How a nanobody meets a RING-type E3 ubiquitin transferase from Brassica

The target is a RING-type E3 ubiquitin transferase from Brassica; the chain shown may be one domain of it.

Target sequence: MYRFFFQVPDYLCCNITLEIFRDPVISPSGVTCERAAILEHINKVGKFDPITREKLDPSKLVPNLAIKEAVAAYLERHVWAYKVGS

Starting nanobody, the first template, numbered sequentially along the chain: QVQLVESGGGLVQAGDSLRLACAASGINLGGYIVGWFRQAPGKEREYIARISVGFGYTYYADSVKGRYTISRDNAKNTAYLQMNSLKPEDTANYYCAARLLSKQSGGLDDYDYWGQGTQVTVSS

Backbone model:
Amino acid sequence: MYRFFFQVPDYLCCNITLEIFRDPVISPSGVTCERAAILEHINKVGKFDPITREKLDPSKLVPNLAIKEAVAAYLERHVWAYKVGS
Amino acid sequence: QVQLVESGGGLVQAGDSLRLACAASGINLGGYIVGWFRQAPGKEREYIARISVGFGYTYYADSVKGRYTISRDNAKNTAYLQMNSLKPEDTANYYCAARLLSKQSGGLDDYDYWGQGTQVTVSS
Repeated sequence: MYRFFFQVPDYLCCNITLEIFRDPVISPSGVTCERAAILEHINKVGKFDPITREKLDPSKLVPNLAIKEAVAAYLERHVWAYKVGS
Repeated sequence: QVQLVESGGGLVQAGDSLRLACAASGINLGGYIVGWFRQAPGKEREYIARISVGFGYTYYADSVKGRYTISRDNAKNTAYLQMNSLKPEDTANYYCAARLLSKQSGGLDDYDYWGQGTQVTVSS
């Protein structure tokens, strides 16, 4: 069992959920959010961008592969660092 | 004209609880992420908790998880940090900060507004 002893950089975290991205998507407004957070917002308040309040077509959400890859690299590097540094 | 004012700090004994408040004026915290930070003498500033005020999602550093609770009161435009089971190593100057929800962070300390801090001292 291992534990994280360091803060995840904010740019790898969703500004809504405050958690590291698992499925980052770009809205038409250009803001990246966790897909599940956007879908939960739509379910609760309607088809509007949770950040900009503009109309949002969920089919227009595009994966942010750059952030997804950055998250993968970050987690790989820090898991390895724990194993080596112990 | 924007101000964040921390309050609720003080001297307490190990095992005690304190509630810090971060009262905002000049902005509506509902459009912000509020972060709590602490800094002990000779140490780097530590990012300990945050809340997306309009949504109510929270995040805690491992050092405080299970002992600290961040919350908000939208009517008072105030965020709170409830600190339970305090230890001498929690002694620090505590700061709140606010970052616009739509802003991409350049780093953990990339916040738009900062309070001046409130001291918490935990004696054994």

Every structure and every outcome below is computed, and no experiment stands behind any of them.

1. The first candidate carries R50G and I51L in CDR2 and S102D in CDR3. In the template, Arg50 forms a salt bridge with the target's Asp10, and its side chain also hydrogen-bonds to the backbone of the target's Leu18 and lies against that residue. Ile51 makes only light contact with target Leu18, and Ser102 only light contact with target Ile51. Predicted affinity is far lower, and the template stays. The model no longer places the binder with confidence, so new contacts cannot be read. Glycine has no side chain to pair with Asp10, which may be part of the cost, though three swaps came together.

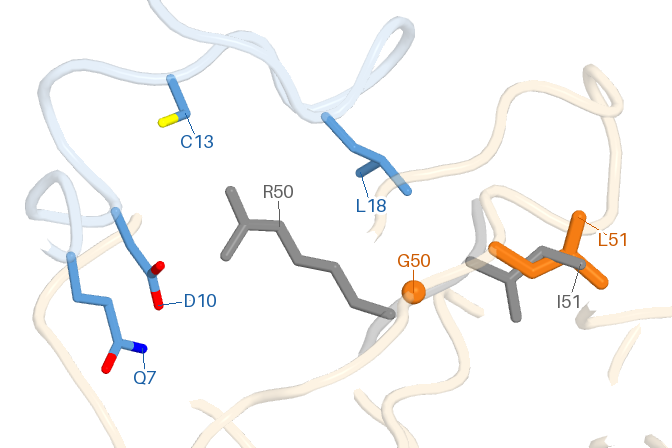
Close-up of R50G and I51L, with the old side chains in gray, the new ones in orange and target residues Gln7, Asp10, Cys13 and Leu18 in blue. These views use one predicted model apiece and draw its polar contacts as dashes; the text follows the consensus of the predictions, so the two can differ.

2. The next candidate combines I33Y in CDR1, R50M in CDR2, and K103T and S105I in CDR3. Ile33 nestles against target Asn15 and Leu18, while Arg50 holds the salt bridge to target Asp10. The backbone of Lys103 hydrogen-bonds to target Asn15, and Ser105 rests on target Asp10. With all four swaps, predicted affinity is far lower; the template is kept. Again no trustworthy placement emerges. Methionine is uncharged and cannot replace arginine's salt bridge, a likely loss, but the other three swaps may share the blame.

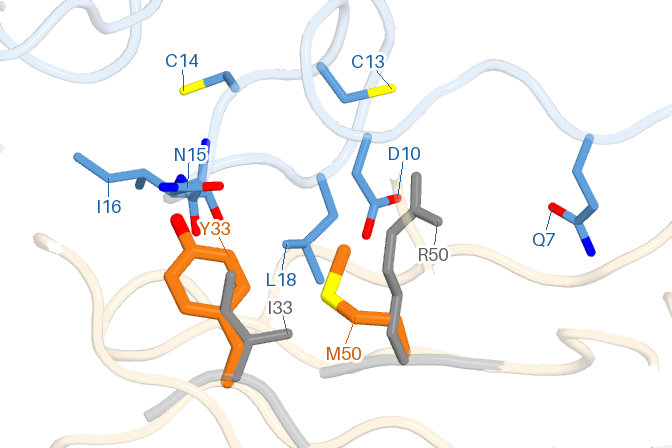
Close-up of I33Y and R50M, the variant laid onto the earlier design's pose, with target residues Gln7, Asp10, Cys13, Cys14, Asn15, Ile16 and Leu18.

3. Here a single swap, L101Q, is made in CDR3. Leu101 hydrogen-bonds to target Asn15 through its backbone, and its side chain lies against target Asn15 and Ile51. Glutamine is similar in length but polar. This candidate's predicted affinity is far lower than the template's, so leucine remains. The binder's position becomes uncertain, and without reliable contacts the cause stays open.

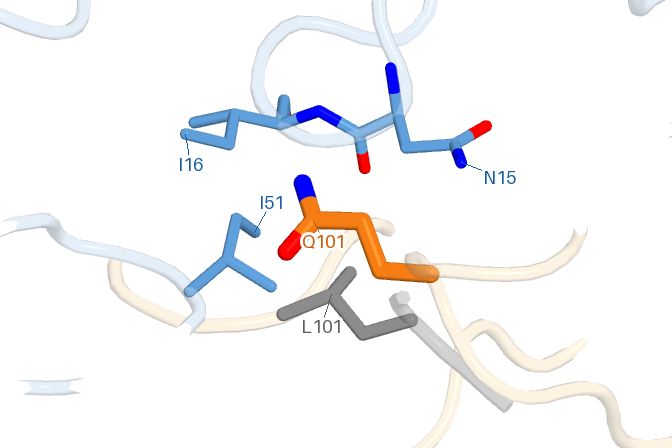
Close-up of L101Q, the variant laid onto the earlier design's pose, with target residues Asn15, Ile16 and Ile51.

4. This candidate has Y59H in CDR2 and L100S, K103R and Q104N in CDR3. Tyr59 lies against target Glu19. Leu100 has no steady contact with the target, Lys103 offers its backbone hydrogen bond to target Asn15, and Gln104 lightly contacts that same asparagine. Predicted affinity is higher, and the candidate becomes the new template with all four swaps. His59 now makes light contact with target Gln7, Leu18 and Glu19. Arg103 keeps the backbone hydrogen bond, while Ser100 and Asn104 have no steady contact. Nothing in these contacts explains the gain, and no one swap can claim it.

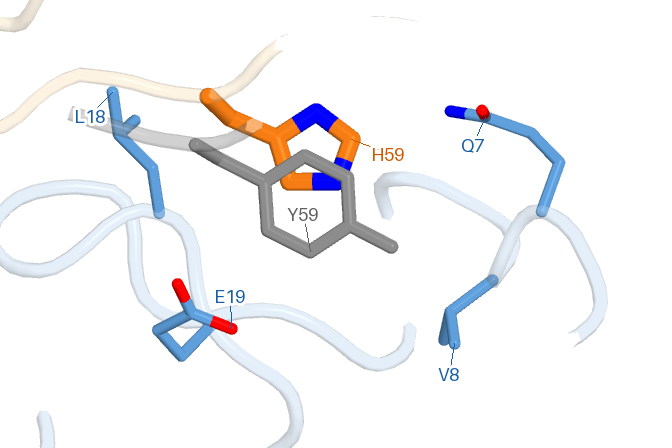
Close-up of Y59H, with target residues Gln7, Val8, Leu18 and Glu19.

5. Four swaps are made on the new template: S52N in CDR2, and R103Y, D109E and D110E in CDR3. Ser52 hydrogen-bonds through its side chain to the backbone of target Ile16 and lies against target Ile16 and Leu18. Arg103 has its backbone hydrogen bond to target Asn15; Asp109 and Asp110 have no steady contact. The result is a lower predicted affinity, and the template is unchanged. Asn52 now reaches the backbone of both target Asn15 and Ile16, but Tyr103 only grazes Asn15. Glu109 comes up against target Asp10, and two negative charges so close may repel, though the swaps are not separated. Glu110 remains without steady contact.

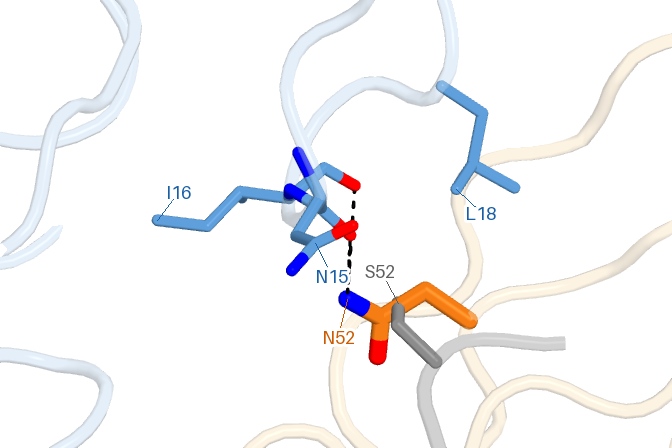
Close-up of S52N, with target residues Asn15, Ile16 and Leu18.

6. The candidate now pairs I51T in CDR2 with R103F, D109G and Y111K in CDR3. Ile51 contacts target Leu18 lightly, Arg103 bonds to target Asn15 through its backbone, Asp109 has no steady contact, and Tyr111 touches target Asp10 lightly. Predicted affinity drops to far lower than the template's, so none of the four is carried forward. The binder is not placed confidently, and the model offers no contacts from which to single out a cause.

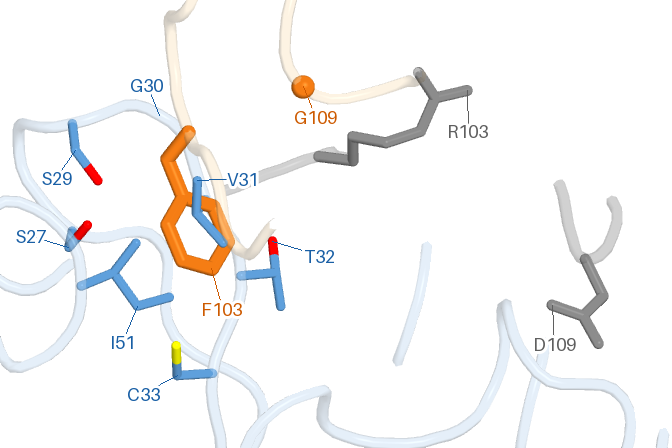
Close-up of R103F and D109G, the variant laid onto the earlier design's pose, with target residues Ser27, Ser29, Gly30, Val31, Thr32, Cys33 and Ile51.

7. Next come F55T in CDR2 and L101F and S102F in CDR3. Phe55 lies against target Ile16 and Pro50. Leu101 combines its backbone hydrogen bond to target Asn15 with side-chain contact to Asn15 and Ile51, and Ser102 lightly meets target Val31 and Ile51. Far lower predicted affinity follows, and the template holds. No reliable placement is found. Two phenylalanines side by side are much bulkier than leucine and serine, so crowding is a possible reason, but the change at Phe55 is tangled up with it.

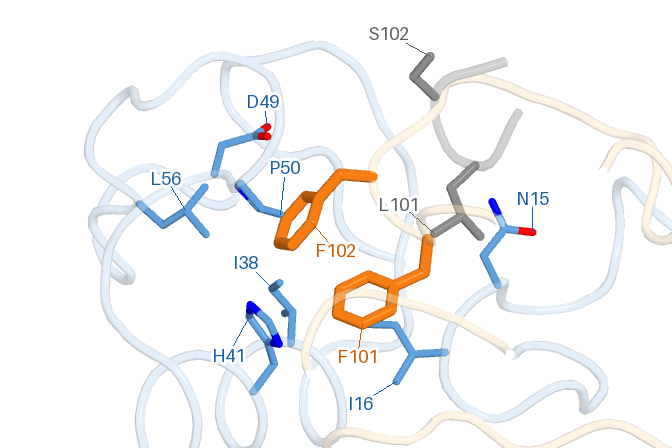
Close-up of L101F and S102F, with target residues Asn15, Ile16, Ile38, His41, Asp49, Pro50 and Leu56.

8. This candidate joins S52N and T58V in CDR2 to L101Q in CDR3. Ser52 bonds to the backbone of target Ile16 and touches Ile16 and Leu18; Thr58 lightly contacts target Leu18 and Glu19; Leu101 has the contacts just described. Predicted affinity is higher, and the three swaps enter the template. Asn52 now hydrogen-bonds to the backbone of target Asn15, and Val58 keeps the light contacts. Gln101 retains the backbone bond to Asn15 and rests on Ile51. Elsewhere, the side chain of the binder's Asn104 gains a hydrogen bond to the backbone of target Thr32. That extra polar link may help, but the three swaps cannot be ranked.

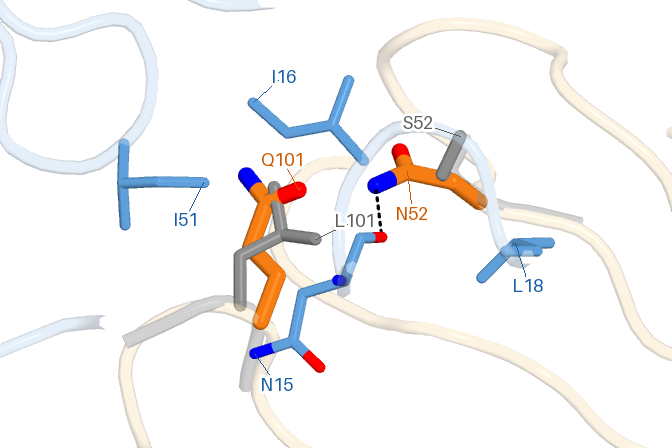
Close-up of L101Q and S52N, with target residues Asn15, Ile16, Leu18 and Ile51.

9. A lone swap, S100F, is made in CDR3. In the current template Ser100 has only slight contact with target Asn15. Phenylalanine brings predicted affinity far lower, and serine is retained. Phe100 finds no steady contact of its own, and Asn104 loses its hydrogen bond to the backbone of target Thr32. A large aromatic ring here may disturb the loop that positions Asn104.

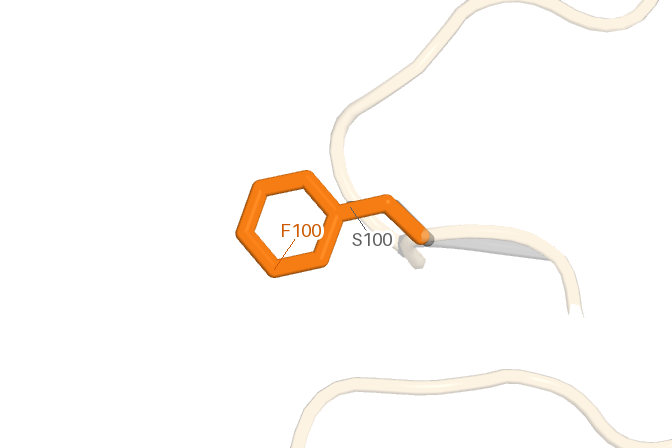
Close-up of S100F, where no target residue is close enough to be drawn.

10. The candidate has I33M in CDR1 with R50F and V58F in CDR2. Ile33 lies against target Asn15 and Leu18, Arg50 forms the salt bridge to target Asp10 and bonds to the backbone of Leu18, and Val58 touches target Leu18 and Glu19 lightly. Its predicted affinity is far lower, leaving the template as it was. The binder again lacks a confident placement. Phenylalanine has no charge to offer Asp10, a plausible cost within this mixed set.

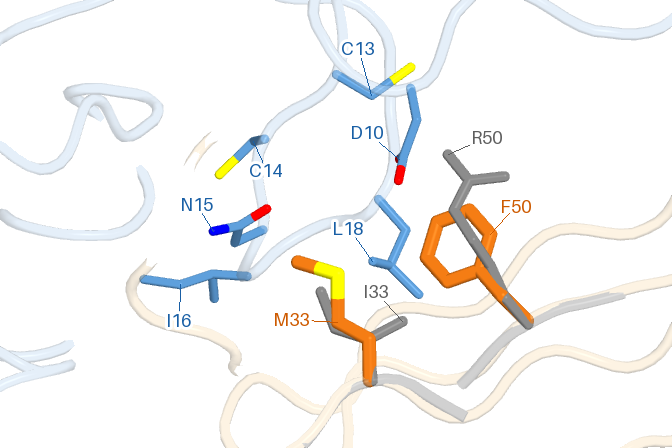
Close-up of R50F and I33M, the variant laid onto the earlier design's pose, with target residues Asp10, Cys13, Cys14, Asn15, Ile16 and Leu18.

11. I51R, in CDR2, is tried alone. Ile51 makes light contact with target Leu18. Predicted affinity is lower, and isoleucine stays in the template. Arg51 still meets Leu18 only lightly, while the binder's Tyr57 gains contact with that leucine. The contacts therefore do not account for the loss.

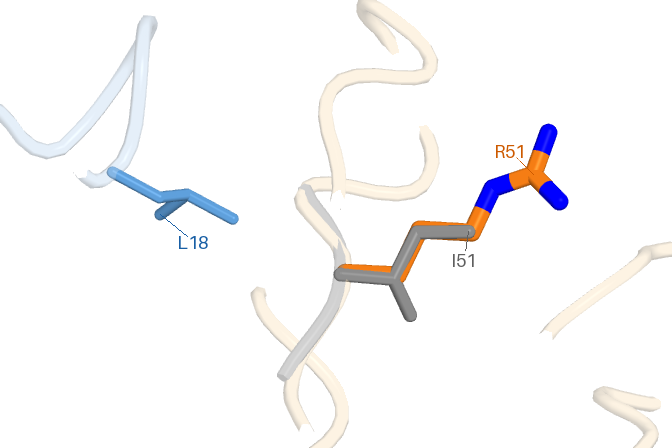
Close-up of I51R, with target residue Leu18.

12. In CDR1, I33V is a small trim from one greasy side chain to another. Ile33 lies against target Asn15 and Leu18. The outcome is lower predicted affinity, so the template keeps isoleucine. Val33 still meets Leu18 but no longer Asn15. Valine is shorter, and probably fills this spot less well.

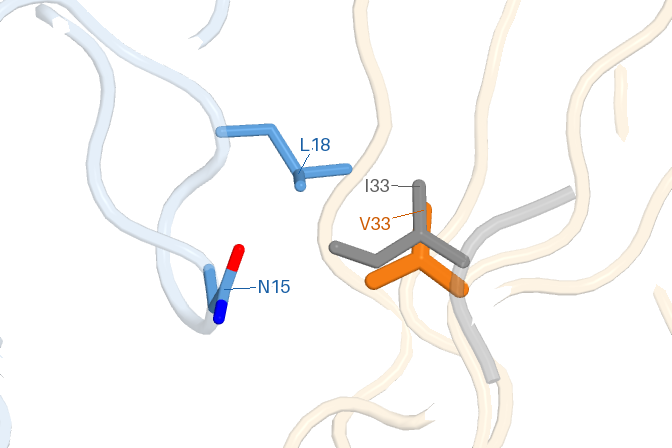
Close-up of I33V, with target residues Asn15 and Leu18.

13. S105E puts a longer, negatively charged side chain into CDR3. Ser105 sits against target Asp10 and Tyr11. Predicted affinity is lower with glutamate, and the template is not changed. Glu105 has no steady contact with the target at all. Repulsion from the negative Asp10 is a reasonable explanation.

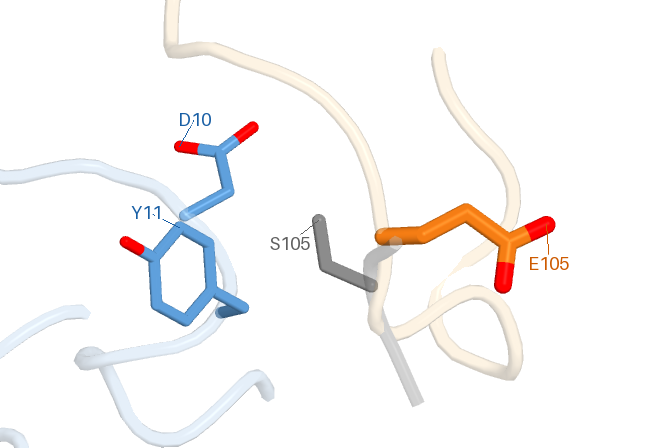
Close-up of S105E, with target residues Asp10 and Tyr11.

14. Now N52L, alone in CDR2. The side chain of Asn52 hydrogen-bonds to the backbone of target Asn15; leucine is of similar size but greasy. Predicted affinity is far lower, and asparagine remains. Leu52 lies against target Ile16 and Ile51, and the whole binder shifts. Phe55 gains contact with target His41 and Arg53, and Tyr57 a hydrogen bond to His41. In exchange, Tyr47 leaves target Gln7, Arg50 loses its bond to the backbone of Leu18, and Tyr57 leaves Thr17. Leucine's side chain cannot hydrogen-bond, which may be what frees the binder to move.

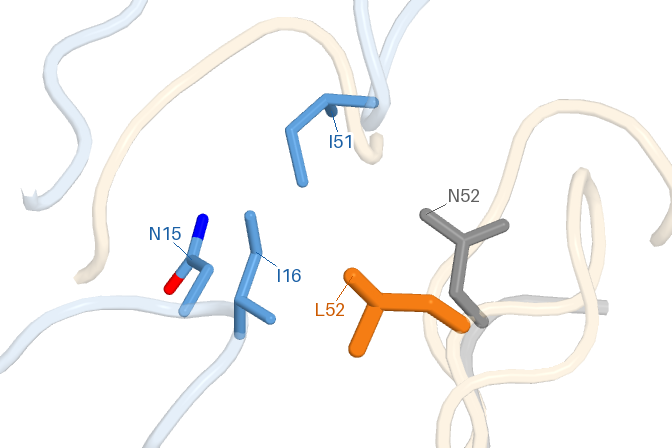
Close-up of N52L, the old binder laid onto the new pose, with target residues Asn15, Ile16 and Ile51.

15. G106R replaces the smallest residue in CDR3 with a long, positive one. Gly106 has no steady contact with the target. The candidate's predicted affinity is higher, and Arg106 joins the template. Yet Arg106 makes no steady contact either, so the contacts leave the gain unexplained.

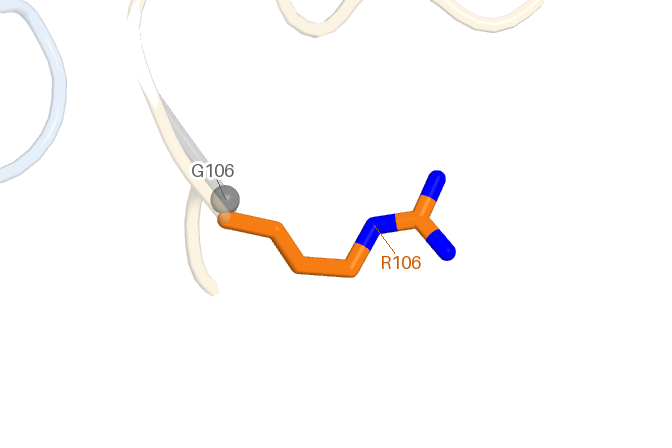
Close-up of G106R, where no target residue is close enough to be drawn.

16. Three positions return to their starting residues: N52S and H59Y in CDR2, and Q101L in CDR3. Asn52 bonds to the backbone of target Asn15, His59 lightly contacts target Leu18 and Glu19, and Gln101 pairs its backbone bond to Asn15 with contact to Ile51. Predicted affinity is far lower, and the template stands. Ser52 and Leu101 recover their original contacts, and Tyr59 lightly meets Gln7 and Leu18. But Asn104 loses its hydrogen bonds to the backbone of target Gly30 and Thr32, and Ser105 its contact with Tyr11. Losing those polar links may matter more than the regained contacts, including new ones from Tyr47 to Gln7 and Leu108 to Asp10.

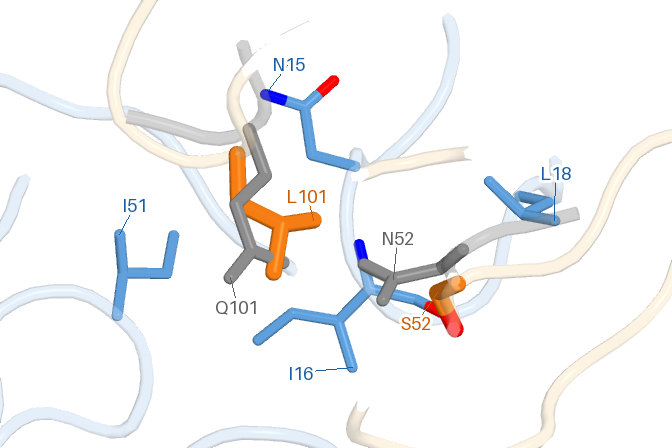
Close-up of Q101L and N52S, with target residues Asn15, Ile16, Leu18 and Ile51.

17. The swaps are R50M and F55V in CDR2 with R99Q and S102V in CDR3. Arg50 and Arg99 both form salt bridges with target Asp10, and Arg99 also hydrogen-bonds to target Asn15. Phe55 covers target Ile16 and Pro50, while Ser102 grazes Val31 and Ile51. The set gives far lower predicted affinity and is dropped. No confident placement survives. Both positive partners of Asp10 are gone, a likely contributor, though not an isolated one.

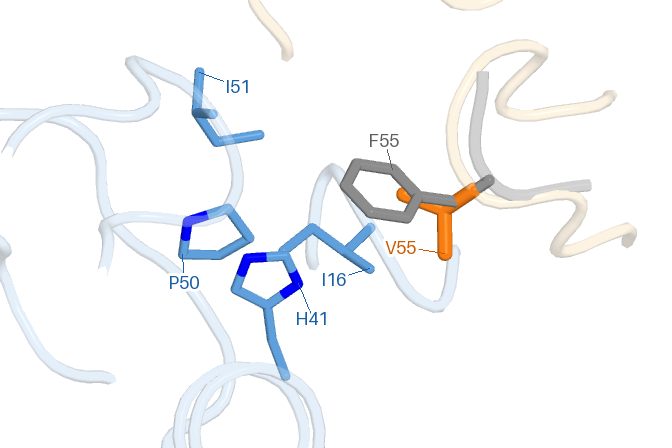
Close-up of F55V, the variant laid onto the earlier design's pose, with target residues Ile16, His41, Pro50 and Ile51.

18. S102A removes only a hydroxyl group from CDR3. Ser102 makes light contact with target Val31 and Ile51. Predicted affinity is about the same, and the template keeps serine. Ala102 has the same light contacts, which suggests that the hydroxyl contributes little.

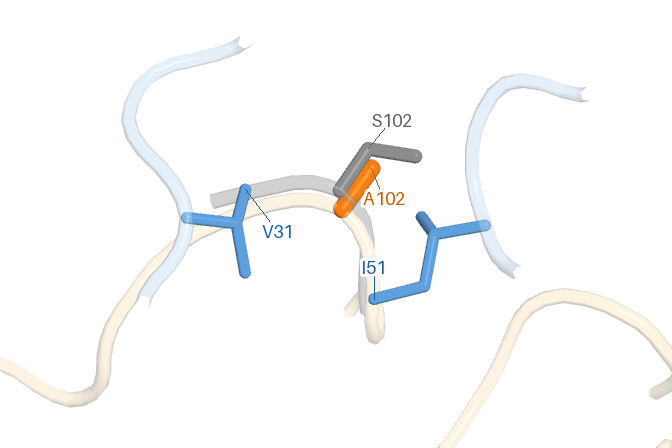
Close-up of S102A, with target residues Val31 and Ile51.

19. This candidate makes three CDR3 swaps: R99K, N104Q and Y111K. Arg99 has its salt bridge to target Asp10 and hydrogen bond to Asn15, Asn104 bonds to the backbone of target Gly30 and Thr32, and Tyr111 lightly touches Asp10. Predicted affinity is far lower; the template is retained. Lys99 keeps the salt bridge but not the bond to Asn15, Gln104 keeps Thr32 but not Gly30, and Lys111 has no steady contact. Ser105 also leaves Asp10, and Leu108 leaves Pro9, while Tyr57 gains a hydrogen bond to Glu40. Lysine's smaller charged head may serve two partners less well than arginine's, but the swaps are not separated.

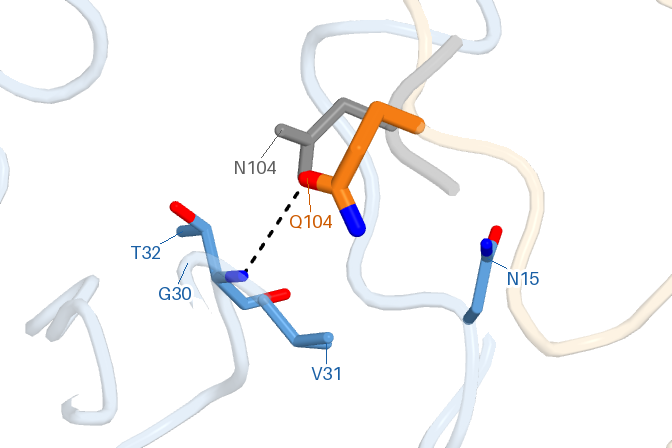
Close-up of N104Q, with target residues Asn15, Gly30, Val31 and Thr32.

The best design overall is the template set by candidate 15. Its predicted affinity is far higher than that of the starting nanobody, from which it differs by S52N, T58V, Y59H, L100S, L101Q, K103R, Q104N and G106R.

Final sequence: QVQLVESGGGLVQAGDSLRLACAASGINLGGYIVGWFRQAPGKEREYIARINVGFGYVHYADSVKGRYTISRDNAKNTAYLQMNSLKPEDTANYYCAARSQSRNSRGLDDYDYWGQGTQVTVSS

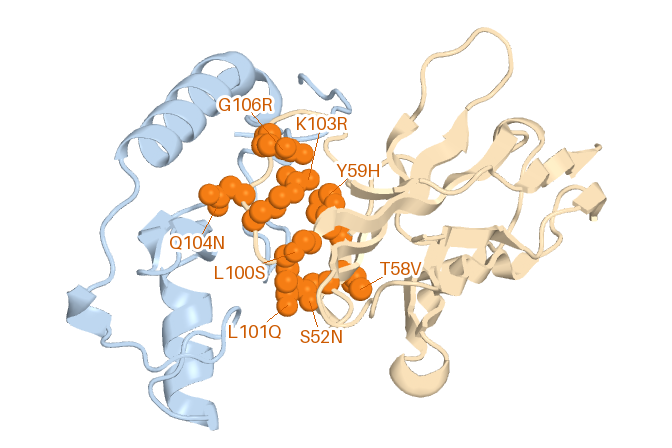
The whole final complex, target in pale blue and binder in pale orange, with the side chains that differ from the start as orange spheres.

What this target wants from a binder

The predictions favor positive charge facing the target's Asp10. Arginine at 50 and 99 supplies it, and every candidate that changed either one fell far behind, though always with other swaps. They disfavor glutamate at 105, where small serine fits better; glutamate at 109 is suspect, but was tried only in a group.

Beside Asn15 and Leu18, position 33 favors isoleucine, since even valine costs something. Phe55 covers Ile16 and Pro50, and its replacements appeared only in failed combinations. Position 51 is better left as isoleucine than made arginine.

Polar side chains that reach the target's backbone also look valuable: asparagine at 52 toward Asn15, where leucine alone is costly, and asparagine at 104 toward Gly30 and Thr32. Glutamine at 101 depends on its surroundings: it fails alone in the starting design, yet belongs to the best one. At 103, lysine and arginine both keep the backbone bond to Asn15.

Finally, avoid a bulky phenylalanine at 100. Position 102 accepts serine or alanine equally, and arginine at 106 is favored for reasons the contacts do not reveal.